The target was a DUF3253 domain-containing protein from Aquiflexum gelatinilyticum, possibly a single domain of it. Its site spanned helices and loops, with a hydrophobic patch bordered by charged side chains.

Target sequence: MANFPDSENPNILTLAIMEMCRVRKGEEFRPEDVVKWLFPESWEYFVEDVHAAMDDLQKKGKIEVLENGEPVCSEGFANADLRIRSKS

The binder was an antibody Fv, which started as: VH: DVQLKQSGPGLVQPSQSLSITCTVSGFSVTYNSDHWVRQSPGKGLEWLGVIDYLGDTAYNAAFISRLTISKDNSKSQVFFKMNSLQANDTGIYYCGRSIFGKAIAYWGQGTSVTVSS VL: DIQMTQTTSSLSASLGDRVTISCRASQDIDKNLNWYQQKPDGTVKLLIYYTDNLQSGVPSRFSGSGSGTDYSLTISNLEQEDIATYFCQQSYSSPRTFGGGTKLEIK

Folding the sequences together gives this model.
């Protein structure tokens, strides 16, 4: 159906990253763009959490993470200009 | 499907407070945000504020001194209170719900508010 | 605050026509642009979110496009029920702000 199921302990930011992959239709985006989209009034408080969700999705092979246009491996903390792209 | 039903007054005297209750029914996910929007002849549609799924609020700065948004999740109700109404507060007041950064996907029927002299 | 401008306040068209309603933001809103329909009885519903994503239950004759500061809503094959006022709204930053609306009439 149109609504997300209320399941045991879903990570909202994991779900939100995947939803942004869909609405961006393959365009790259920063992890911060996800939390700005969900919570434009308070997004700064979620930045660390969205990076953690990104790392988890990359480890599971659900997304690609890019640095300066090049795929990178998940290495924990990232600080440069990271981008997310859906896997084709 | 999600429905929002509003209760509230029709006629309010100047300097009185406006209280509106928005009751939400139907299937709902955990990650909802509830918004209040008004429409007036002079200013069109104005976003007034939001309460998110964590209970945190944010307000349009023009209204922050006199507006309180709260909710009771056990009753699926969202509450709007605005103090010190004046004639230019006349308009239609809506509640609305957004999910996952989507726009306000579900709207209440509106509450027409007239502030008489 | 981000100002949203719909320069056309009123628009008249015939059944079956294709119309385009424009919306401009005072700054780049990174596709965080939504479209709402308000019927004459005051009911409001979401049509398009995030520039070009059609809300569930909305006919496919509605579509959206744009980027940066310039956005549009297109309605093809106009029907009688499309008599309404159409509002754009940005959700890029707080406060979320609306355009002034474009009233559509069928002649």
């Amino acid at each position: 159906m149109a609504n997300f199921p209320d399941s045991e302990n879903p990570n909202i930011l994991t779900l939100a990253i995947m939803e942004m992959c869909r609405v961006r239709k393959g365009e790259e985006f920063r992890p911060e763009d996800v939390v700005k989209w969900l919570f434009p009034e308070s997004w700064e408080y979620f930045v660390e959490d969205v990076h953690a969700a990104m790392d988890d999705l990359q480890k599971k092979g659900k997304i690609e993470v890019l640095e300066n246009g090049e795929p990178v491996c998940s290495e924990g903390f990232a600080n440069a200009d990271l981008r997310i792209r859906s896997k084709s | 499907d999600v429905q929002l039903k509003q209760s509230g007054p029709g006629l309010v005297q100047p300097s009185q407070s406006l209280s509106i209750t928005c009751t939400v029914s139907g299937f709902s996910v955990t990650y909802n945000s509830d918004h209040w929007v008004r429409q007036s002849p002079g200013k069109g549609l104005e976003w007034l504020g939001v309460i998110d799924y964590l209970g945190d609020t944010a307000y349009n700065a023009a209204f922050i001194s006199r507006l309180t948004i709260s909710k009771d999740n056990s009753k699926s109700q969202v509450f709007f209170k605005m103090n010190s109404l004046q004639a230019n507060d006349t308009g239609i007041y809506y509640c609305g719900r957004s999910i996952f950064g989507k726009a306000i996907a579900y709207w209440g029927q509106g509450t027409s508010v007239t502030v008489s002299s | 605050d981000i100002q949203m401008t719909q320069t056309t306040s009123s628009l008249s068209a015939s059944l079956g026509d294709r119309v385009t309603i424009s919306c401009r933001a005072s700054q780049d809103i990174d596709k965080n642009l939504n479209w709402y329909q308000q019927k004459p009885d005051g009911t409001v519903k979401l049509l398009i979110y995030y520039t070009d994503n059609l809300q569930s239950g909305v006919p496919s004759r509605f579509s959206g496009s744009g980027s940066g500061t310039d956005y549009s809503l297109t309605i093809s094959n106009l029907e009688q029920e499309d008599i309404a006022t159409y509002f754009c709204q940005q959700s890029y930053s707080s406060p979320r702000t609306f355009g002034g609306g474009t009233k559509l009439e069928i002649k």

All structures and binding outcomes here were computed, and none was measured. The prefixes H: and L: mark the binder's heavy and light chains, each numbered sequentially, and unprefixed residues belong to the target. Each trial was built on the best design so far, called the parent sequence.

In the starting model, CDR-H3 lay against the hydrophobic patch, CDR-L1 and CDR-L2 met the stretch from Val23 to Glu27, and both chains flanked Glu41.

Trial 1 combined L:N32D in CDR-L1 with L:Y92D in CDR-L3. L:Asn32 had grazed Trp37, and L:Tyr92 had grazed Pro40. The mutant was predicted to bind far less avidly than the parent sequence. It could not be placed reliably on the target, and two such light contacts did not explain so large a loss.

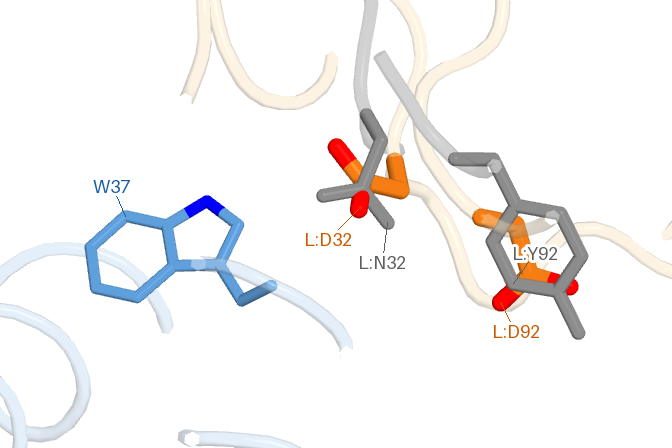
L:Y92D and L:N32D with Trp37, showing old side chains in gray, new ones in orange and target residues in blue. In every panel, a dashed line is a polar contact in that particular model; some don't hold up in repeat predictions, and the text doesn't count them.

Trial 2 paired H:I99K in CDR-H3 with L:S91G in CDR-L3. H:Ile99 had made no lasting target contact, and L:Ser91 had only brushed Pro40. Introduced into the parent sequence, the changes produced a loss in predicted binding. No dependable pose emerged. A new charge or a more flexible backbone may have unsettled the loops.

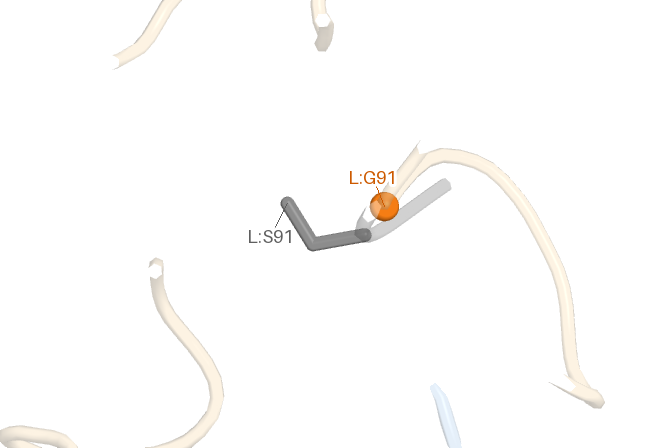
L:S91G, with no target residue near enough to be drawn.

Trial 3 made H:Y31G in CDR-H1 and L:R96S in CDR-L3. H:Tyr31 had rested on Ile12 and hydrogen-bonded to the Pro10 backbone, while L:Arg96 had formed a salt bridge with Glu41. On this prediction, the pair would leave binding about the same, and it was not kept. In a shifted pose, H:Gly31 just reached Ile12 and Phe39, and L:Ser96 had no steady partner. The lost polar bonds may have been worth little on balance, since forming them means giving up bonds to water.

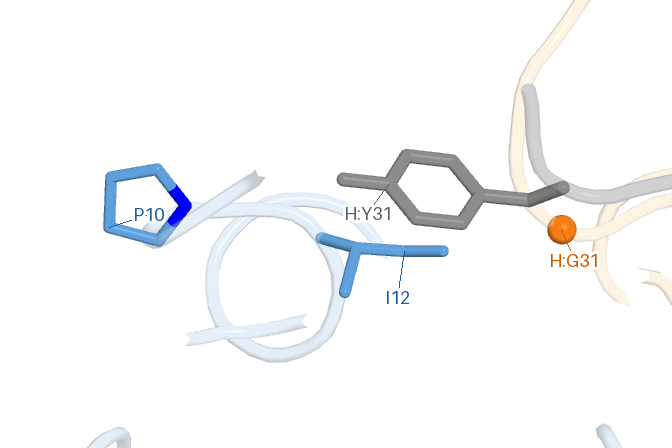
H:Y31G with the target's Pro10 and Ile12.

Trial 4 joined H:F27I in CDR-H1 to H:F100H in CDR-H3. H:Phe27 had leaned on Asn3, and H:Phe100 had nestled among Phe4, Ile12, Leu15 and Leu38. The variant was expected to lose a great deal of affinity. Its position on the target was uncertain. Histidine is more polar than phenylalanine and probably suited that greasy patch poorly, although neither change was tested alone.

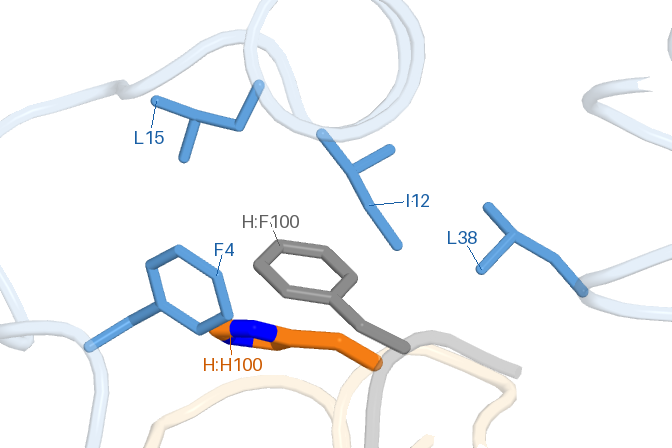
H:F100H laid onto the parent's pose, with Phe4, Ile12, Leu15 and Leu38.

Trial 5 made H:F100P and L:Y92W, replacing the ring on the hydrophobic patch and the tyrosine beside Pro40. Had these changes gone ahead, the parent sequence would have been by far the better predicted binder. The model settled on no clear pose. Proline lacks the reach of a phenyl ring and constrains the backbone, and the bulkier tryptophan may also have contributed.

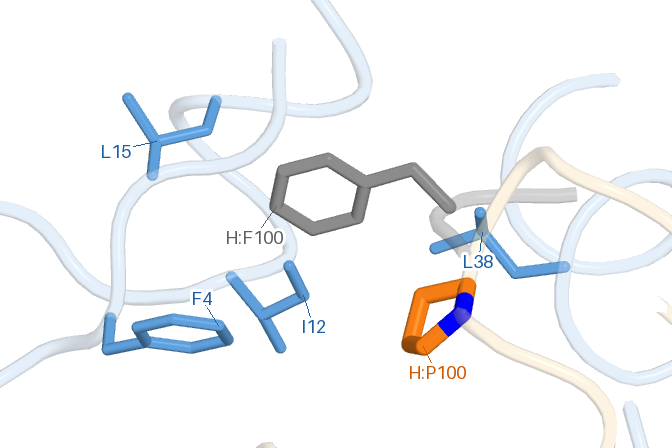
H:F100P among the target's Phe4, Ile12, Leu15 and Leu38.

Trial 6 combined H:F27L with H:F100E, at the phenylalanines that had met Asn3 and the hydrophobic patch. This yielded a binder modelled to grip far less firmly than the parent sequence. New contacts could not be assigned, but a carboxylate among hydrocarbon side chains, with acidic Glu19 nearby, would likely be costly.

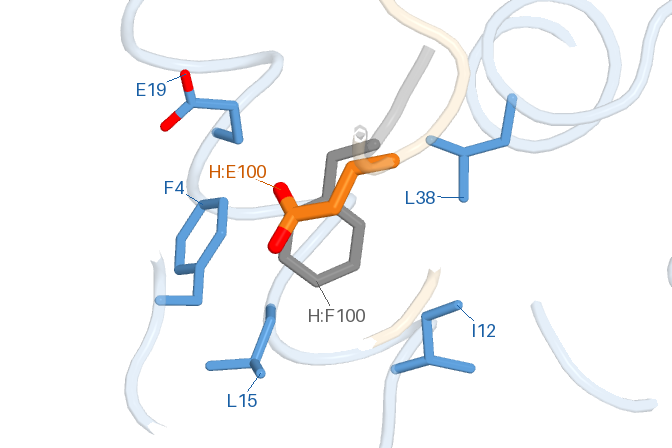
H:F100E laid onto the parent's pose, with Phe4, Ile12, Leu15, Glu19 and Leu38.

Trial 7 paired H:A58N in CDR-H2 with L:N32D. H:Ala58 had sat against Glu41, and L:Asn32 at the edge of Trp37. The mutant was computed to bind much less avidly than the parent sequence. It had no trustworthy pose. Both variants carrying L:Asp32 had fared badly, which suggested, without proving, that a negative charge was unwelcome there.

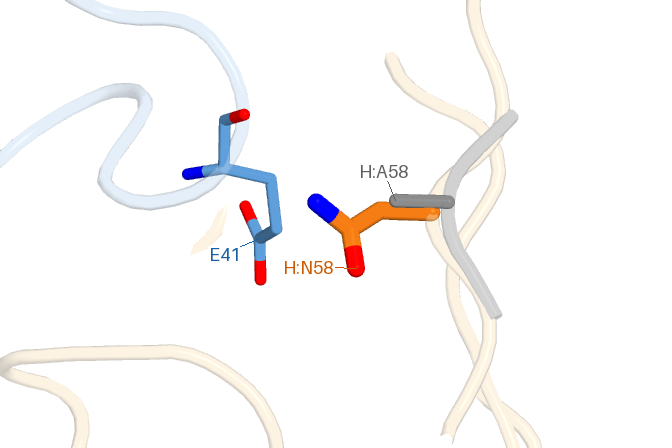
H:A58N laid onto the parent's pose, beside Glu41.

Trial 8 made L:N32Y, again next to Trp37, and L:S94G in CDR-L3, where the serine had lain against Glu41. Introduced into the parent sequence, they produced a large loss in computed binding. The binding mode was unresolved. Tyrosine may have crowded the space near Trp37, or glycine may have loosened its loop.

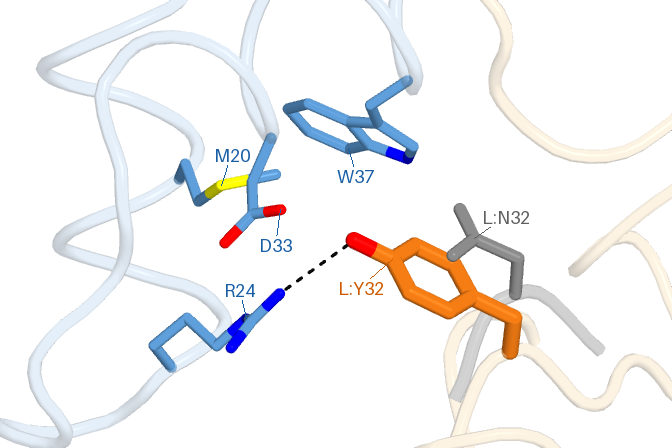
L:N32Y with the target's Met20, Arg24, Asp33 and Trp37.

Trial 9 combined H:F100V, at the hydrophobic patch, with L:Y50L in CDR-L2. L:Tyr50 had lain across Val23, Arg24 and Trp37 and hydrogen-bonded to Arg24. The variant was predicted to lose affinity heavily. No reliable complex was obtained. Both replacements were hydrophobic, so greasiness alone apparently could not stand in for an aromatic side chain at one or both positions.

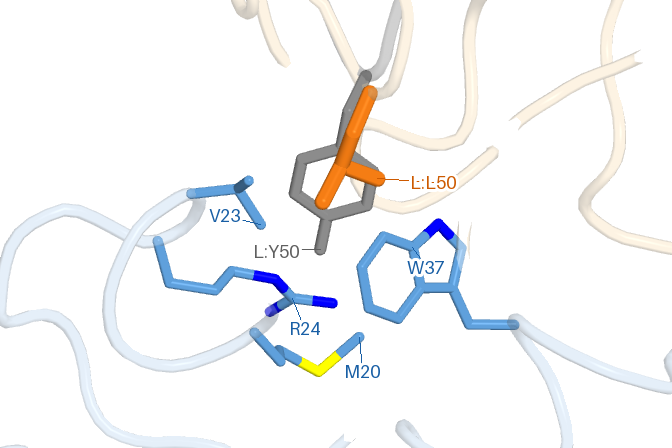
L:Y50L with the target's Met20, Val23, Arg24 and Trp37.

Trial 10 made L:D30L in CDR-L1 and L:S94Q. L:Asp30 had formed a salt bridge with Arg24 while lying near the like-charged Asp33, and L:Ser94 had contacted Glu41. The changes yielded a binder expected to grip less firmly than the parent sequence. The pose moved, leaving L:Leu30 without a steady partner and L:Gln94 only skimming Glu41. H:Trp47 and H:Ala58 also came away from Glu41, and L:Lys31 lost its salt bridge to Glu27. These losses apparently outweighed a new contact between H:Phe100 and Ala16 and new hydrogen bonds to Trp37 and Lys25.

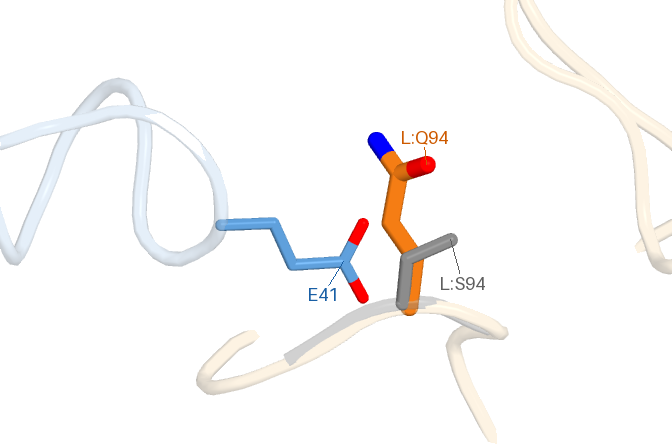
L:S94Q beside Glu41, with the parent laid onto the variant's pose.

Trial 11 paired H:T30Y in CDR-H1 with L:Y49N in the framework. H:Thr30 had no regular target contact, whereas L:Tyr49 had hydrogen-bonded to Arg22. On this prediction, the pair would make binding weaker. Neither new residue engaged the target, and L:Asn53 lost its hydrogen bond to Lys25. Asparagine was probably too short to reach Arg22 as tyrosine had.

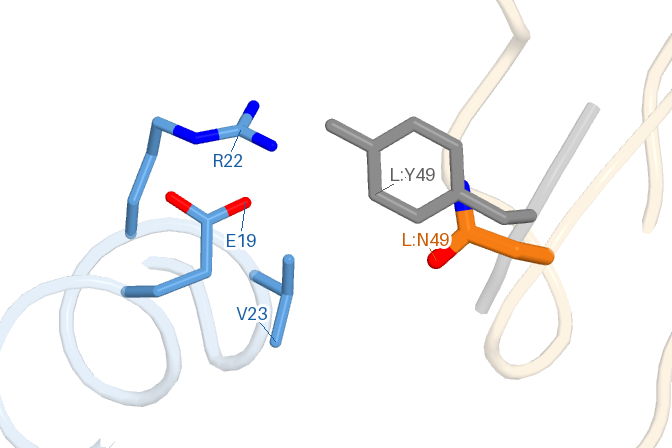
L:Y49N with the target's Glu19, Arg22 and Val23.

Trial 12 combined H:Y106S in CDR-H3 with L:N32A. H:Tyr106 had no persistent contact, and L:Asn32 had lightly touched Trp37. The variant was computed to lose affinity. Neither replacement held a target contact. So small a difference at the interface did not explain the result, and either original residue may have helped shape its loop.

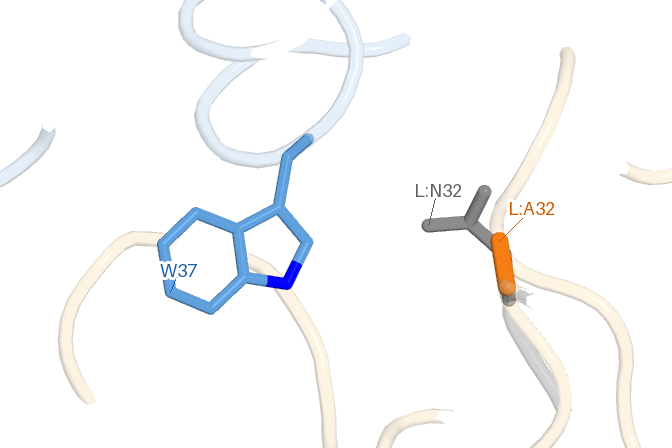
L:N32A beside the target's Trp37.

Trial 13 made H:D56S in CDR-H2 and L:R96Y. H:Asp56 had no steady target partner, and L:Arg96 had paired with Glu41. The mutant was predicted to bind more avidly than the parent sequence, and both changes were carried forward. In a shifted pose, H:Ser56 brushed Glu41 and Ser42, and L:Tyr96 brushed Pro40. H:Leu54 settled onto Phe39, and H:Phe100 reached Ala16 and Glu19. H:Trp47 left Glu41, while L:Asp30 moved away from both Arg24 and Asp33. Removing an acid near Glu41 may have eased repulsion, and the added packing may have helped, but neither change could be credited alone. As in trial 3, the Glu41 salt bridge appeared dispensable.

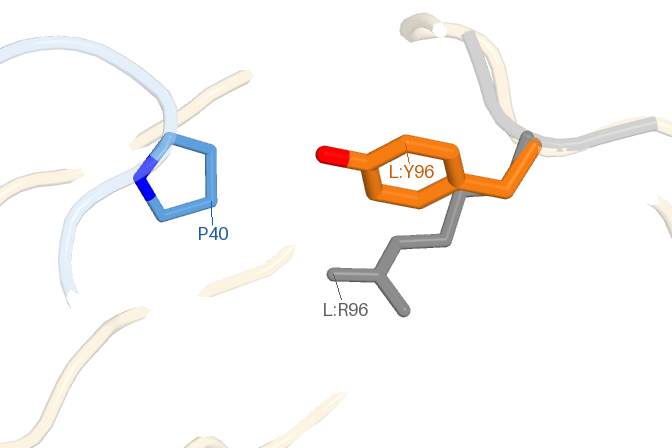
L:R96Y beside Pro40, with the parent laid onto the variant's pose.

Trial 14 joined L:K31H in CDR-L1 to L:Y96F. L:Lys31 had formed a salt bridge with Glu27, and L:Tyr96 had grazed Pro40. Introduced into the parent sequence, the changes produced a large loss in modelled binding. The pose shifted, and neither new residue kept a target contact. H:Lys102 in CDR-H3 moved onto Pro40, giving up its salt bridge with Glu19 and its packing against Trp37. Histidine, shorter and mostly neutral, was probably a poor partner for Glu27, though the missing tyrosine hydroxyl could also have mattered.

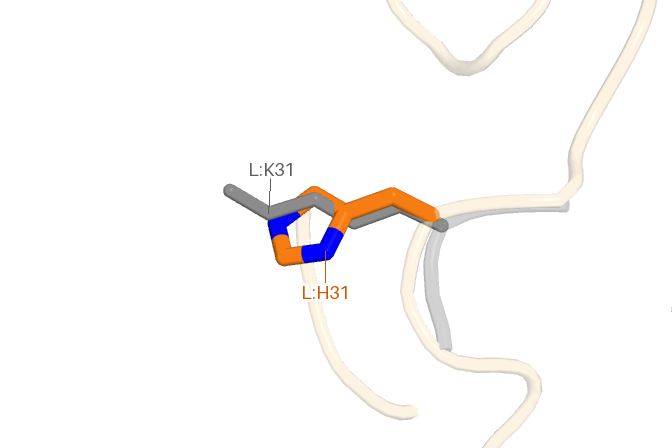
L:K31H with the parent laid onto the variant's pose and no target residue near enough to be drawn.

Trial 15 made H:L54H and H:S56F, both in CDR-H2. H:Leu54 had rested on Phe39 and Phe46, and H:Ser56 had just reached Glu41 and Ser42. On this prediction, the pair would weaken binding. In an altered pose, H:His54 kept both phenylalanines and added Phe4, H:Phe56 covered Glu41, Ser42 and Tyr45, and L:Asn53 hydrogen-bonded to Lys25. However, H:Tyr53 left Ile12 and H:Lys102 left Trp37. The wider contact may have been poorly matched, with a polar ring among phenylalanines and a greasy ring against polar residues.

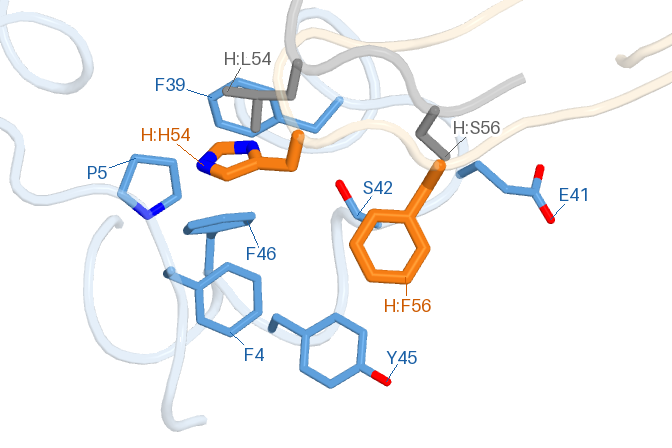
H:L54H and H:S56F with Phe4, Pro5, Phe39, Glu41, Ser42, Tyr45 and Phe46.

Trial 16 paired H:L54S, at the leucine against Phe39 and Phe46, with H:G101S in CDR-H3, where the glycine had only skimmed Trp37. The variant was expected to lose affinity. The pose moved and H:Ser101 pressed against Trp37, but H:Ser54 held no contact and H:Lys102 lost its salt bridge with Glu19. Together with trial 15, this suggested that the two target phenylalanines preferred a nonpolar partner.

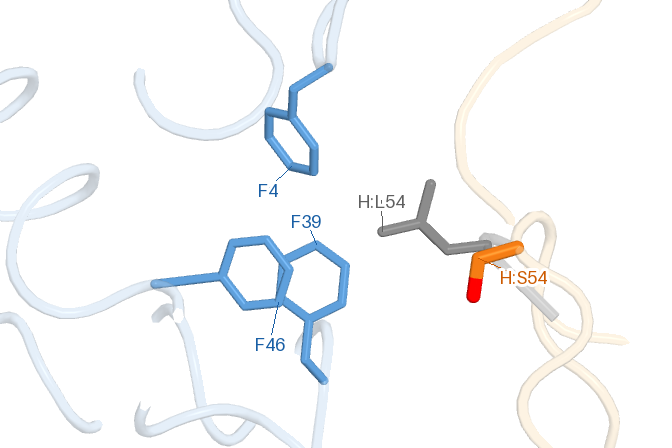
H:L54S with the target's Phe4, Phe39 and Phe46.

Trial 17 combined H:A58L with L:Y92D. H:Ala58 had sat against Glu41, and L:Tyr92 had no steady contact in this parent. With these changes in place, the parent sequence was predicted to be outperformed as a binder, and both were kept. H:Leu58 reached Pro40 as well as Glu41, while L:Asp92 had no regular partner. The H:Gly101 backbone hydrogen-bonded to Trp37, and L:Tyr50 to Glu27. Leucine's longer nonpolar reach was a plausible cause, though it was not isolated. L:Asp92 was at least tolerated here, which cast more suspicion on L:N32D in trial 1.

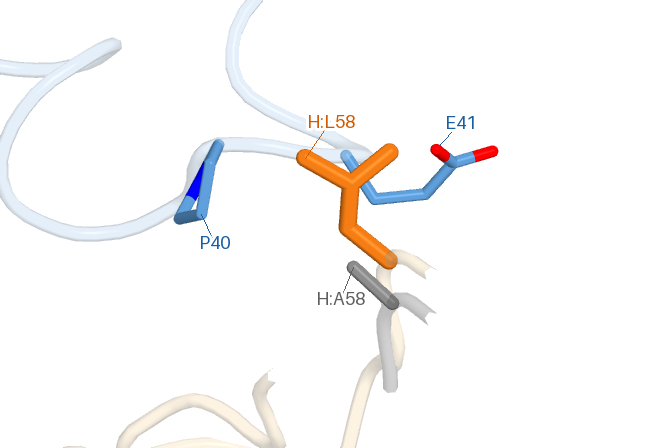
H:A58L with the target's Pro40 and Glu41.

The trial 17 design was the best overall, carrying H:D56S, H:A58L, L:Y92D and L:R96Y. It was predicted to bind far better than the starting design, with moderate confidence in its modelled interface.

Final sequence: VH: DVQLKQSGPGLVQPSQSLSITCTVSGFSVTYNSDHWVRQSPGKGLEWLGVIDYLGSTLYNAAFISRLTISKDNSKSQVFFKMNSLQANDTGIYYCGRSIFGKAIAYWGQGTSVTVSS VL: DIQMTQTTSSLSASLGDRVTISCRASQDIDKNLNWYQQKPDGTVKLLIYYTDNLQSGVPSRFSGSGSGTDYSLTISNLEQEDIATYFCQQSDSSPYTFGGGTKLEIK

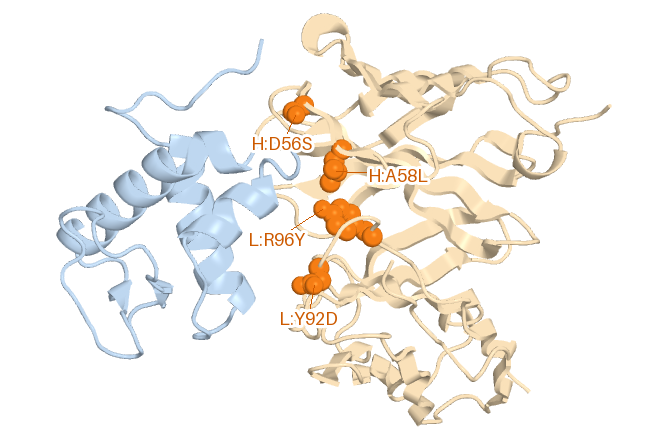
The final complex, with the target in pale blue, the binder in pale orange and the side chains changed from the start as orange spheres.

The predictions favored an aromatic, nonpolar centre, although paired changes left each position's role an inference. H:Phe100 lay on Leu15, Ala16, Glu19 and Trp37, and L:Tyr50 on Val23 and Arg24. CDR-H2 supplied further packing, with H:Tyr53 on Ile12 and Phe39, H:Leu54 on Phe39 and Phe46, and H:Leu58 on Pro40 and Glu41. Around these, the models favored complementary charges, pairing H:Lys102 with Glu19, L:Lys31 with Glu27 and L:Asp52 with Lys25. They also favored a long hydrogen-bonding side chain at L:49 for Arg22, and a small neutral residue at H:56 together with tyrosine at L:96. A salt bridge to Glu41 was not required. The predictions argued against replacing H:Phe100 with polar, charged or smaller residues, putting polar residues at H:54, shortening L:Tyr49 or L:Tyr50, or removing the charge of L:Lys31. They also favored leaving L:Asn32 alone, since every variant that changed it fared worse despite its slight contact with the target.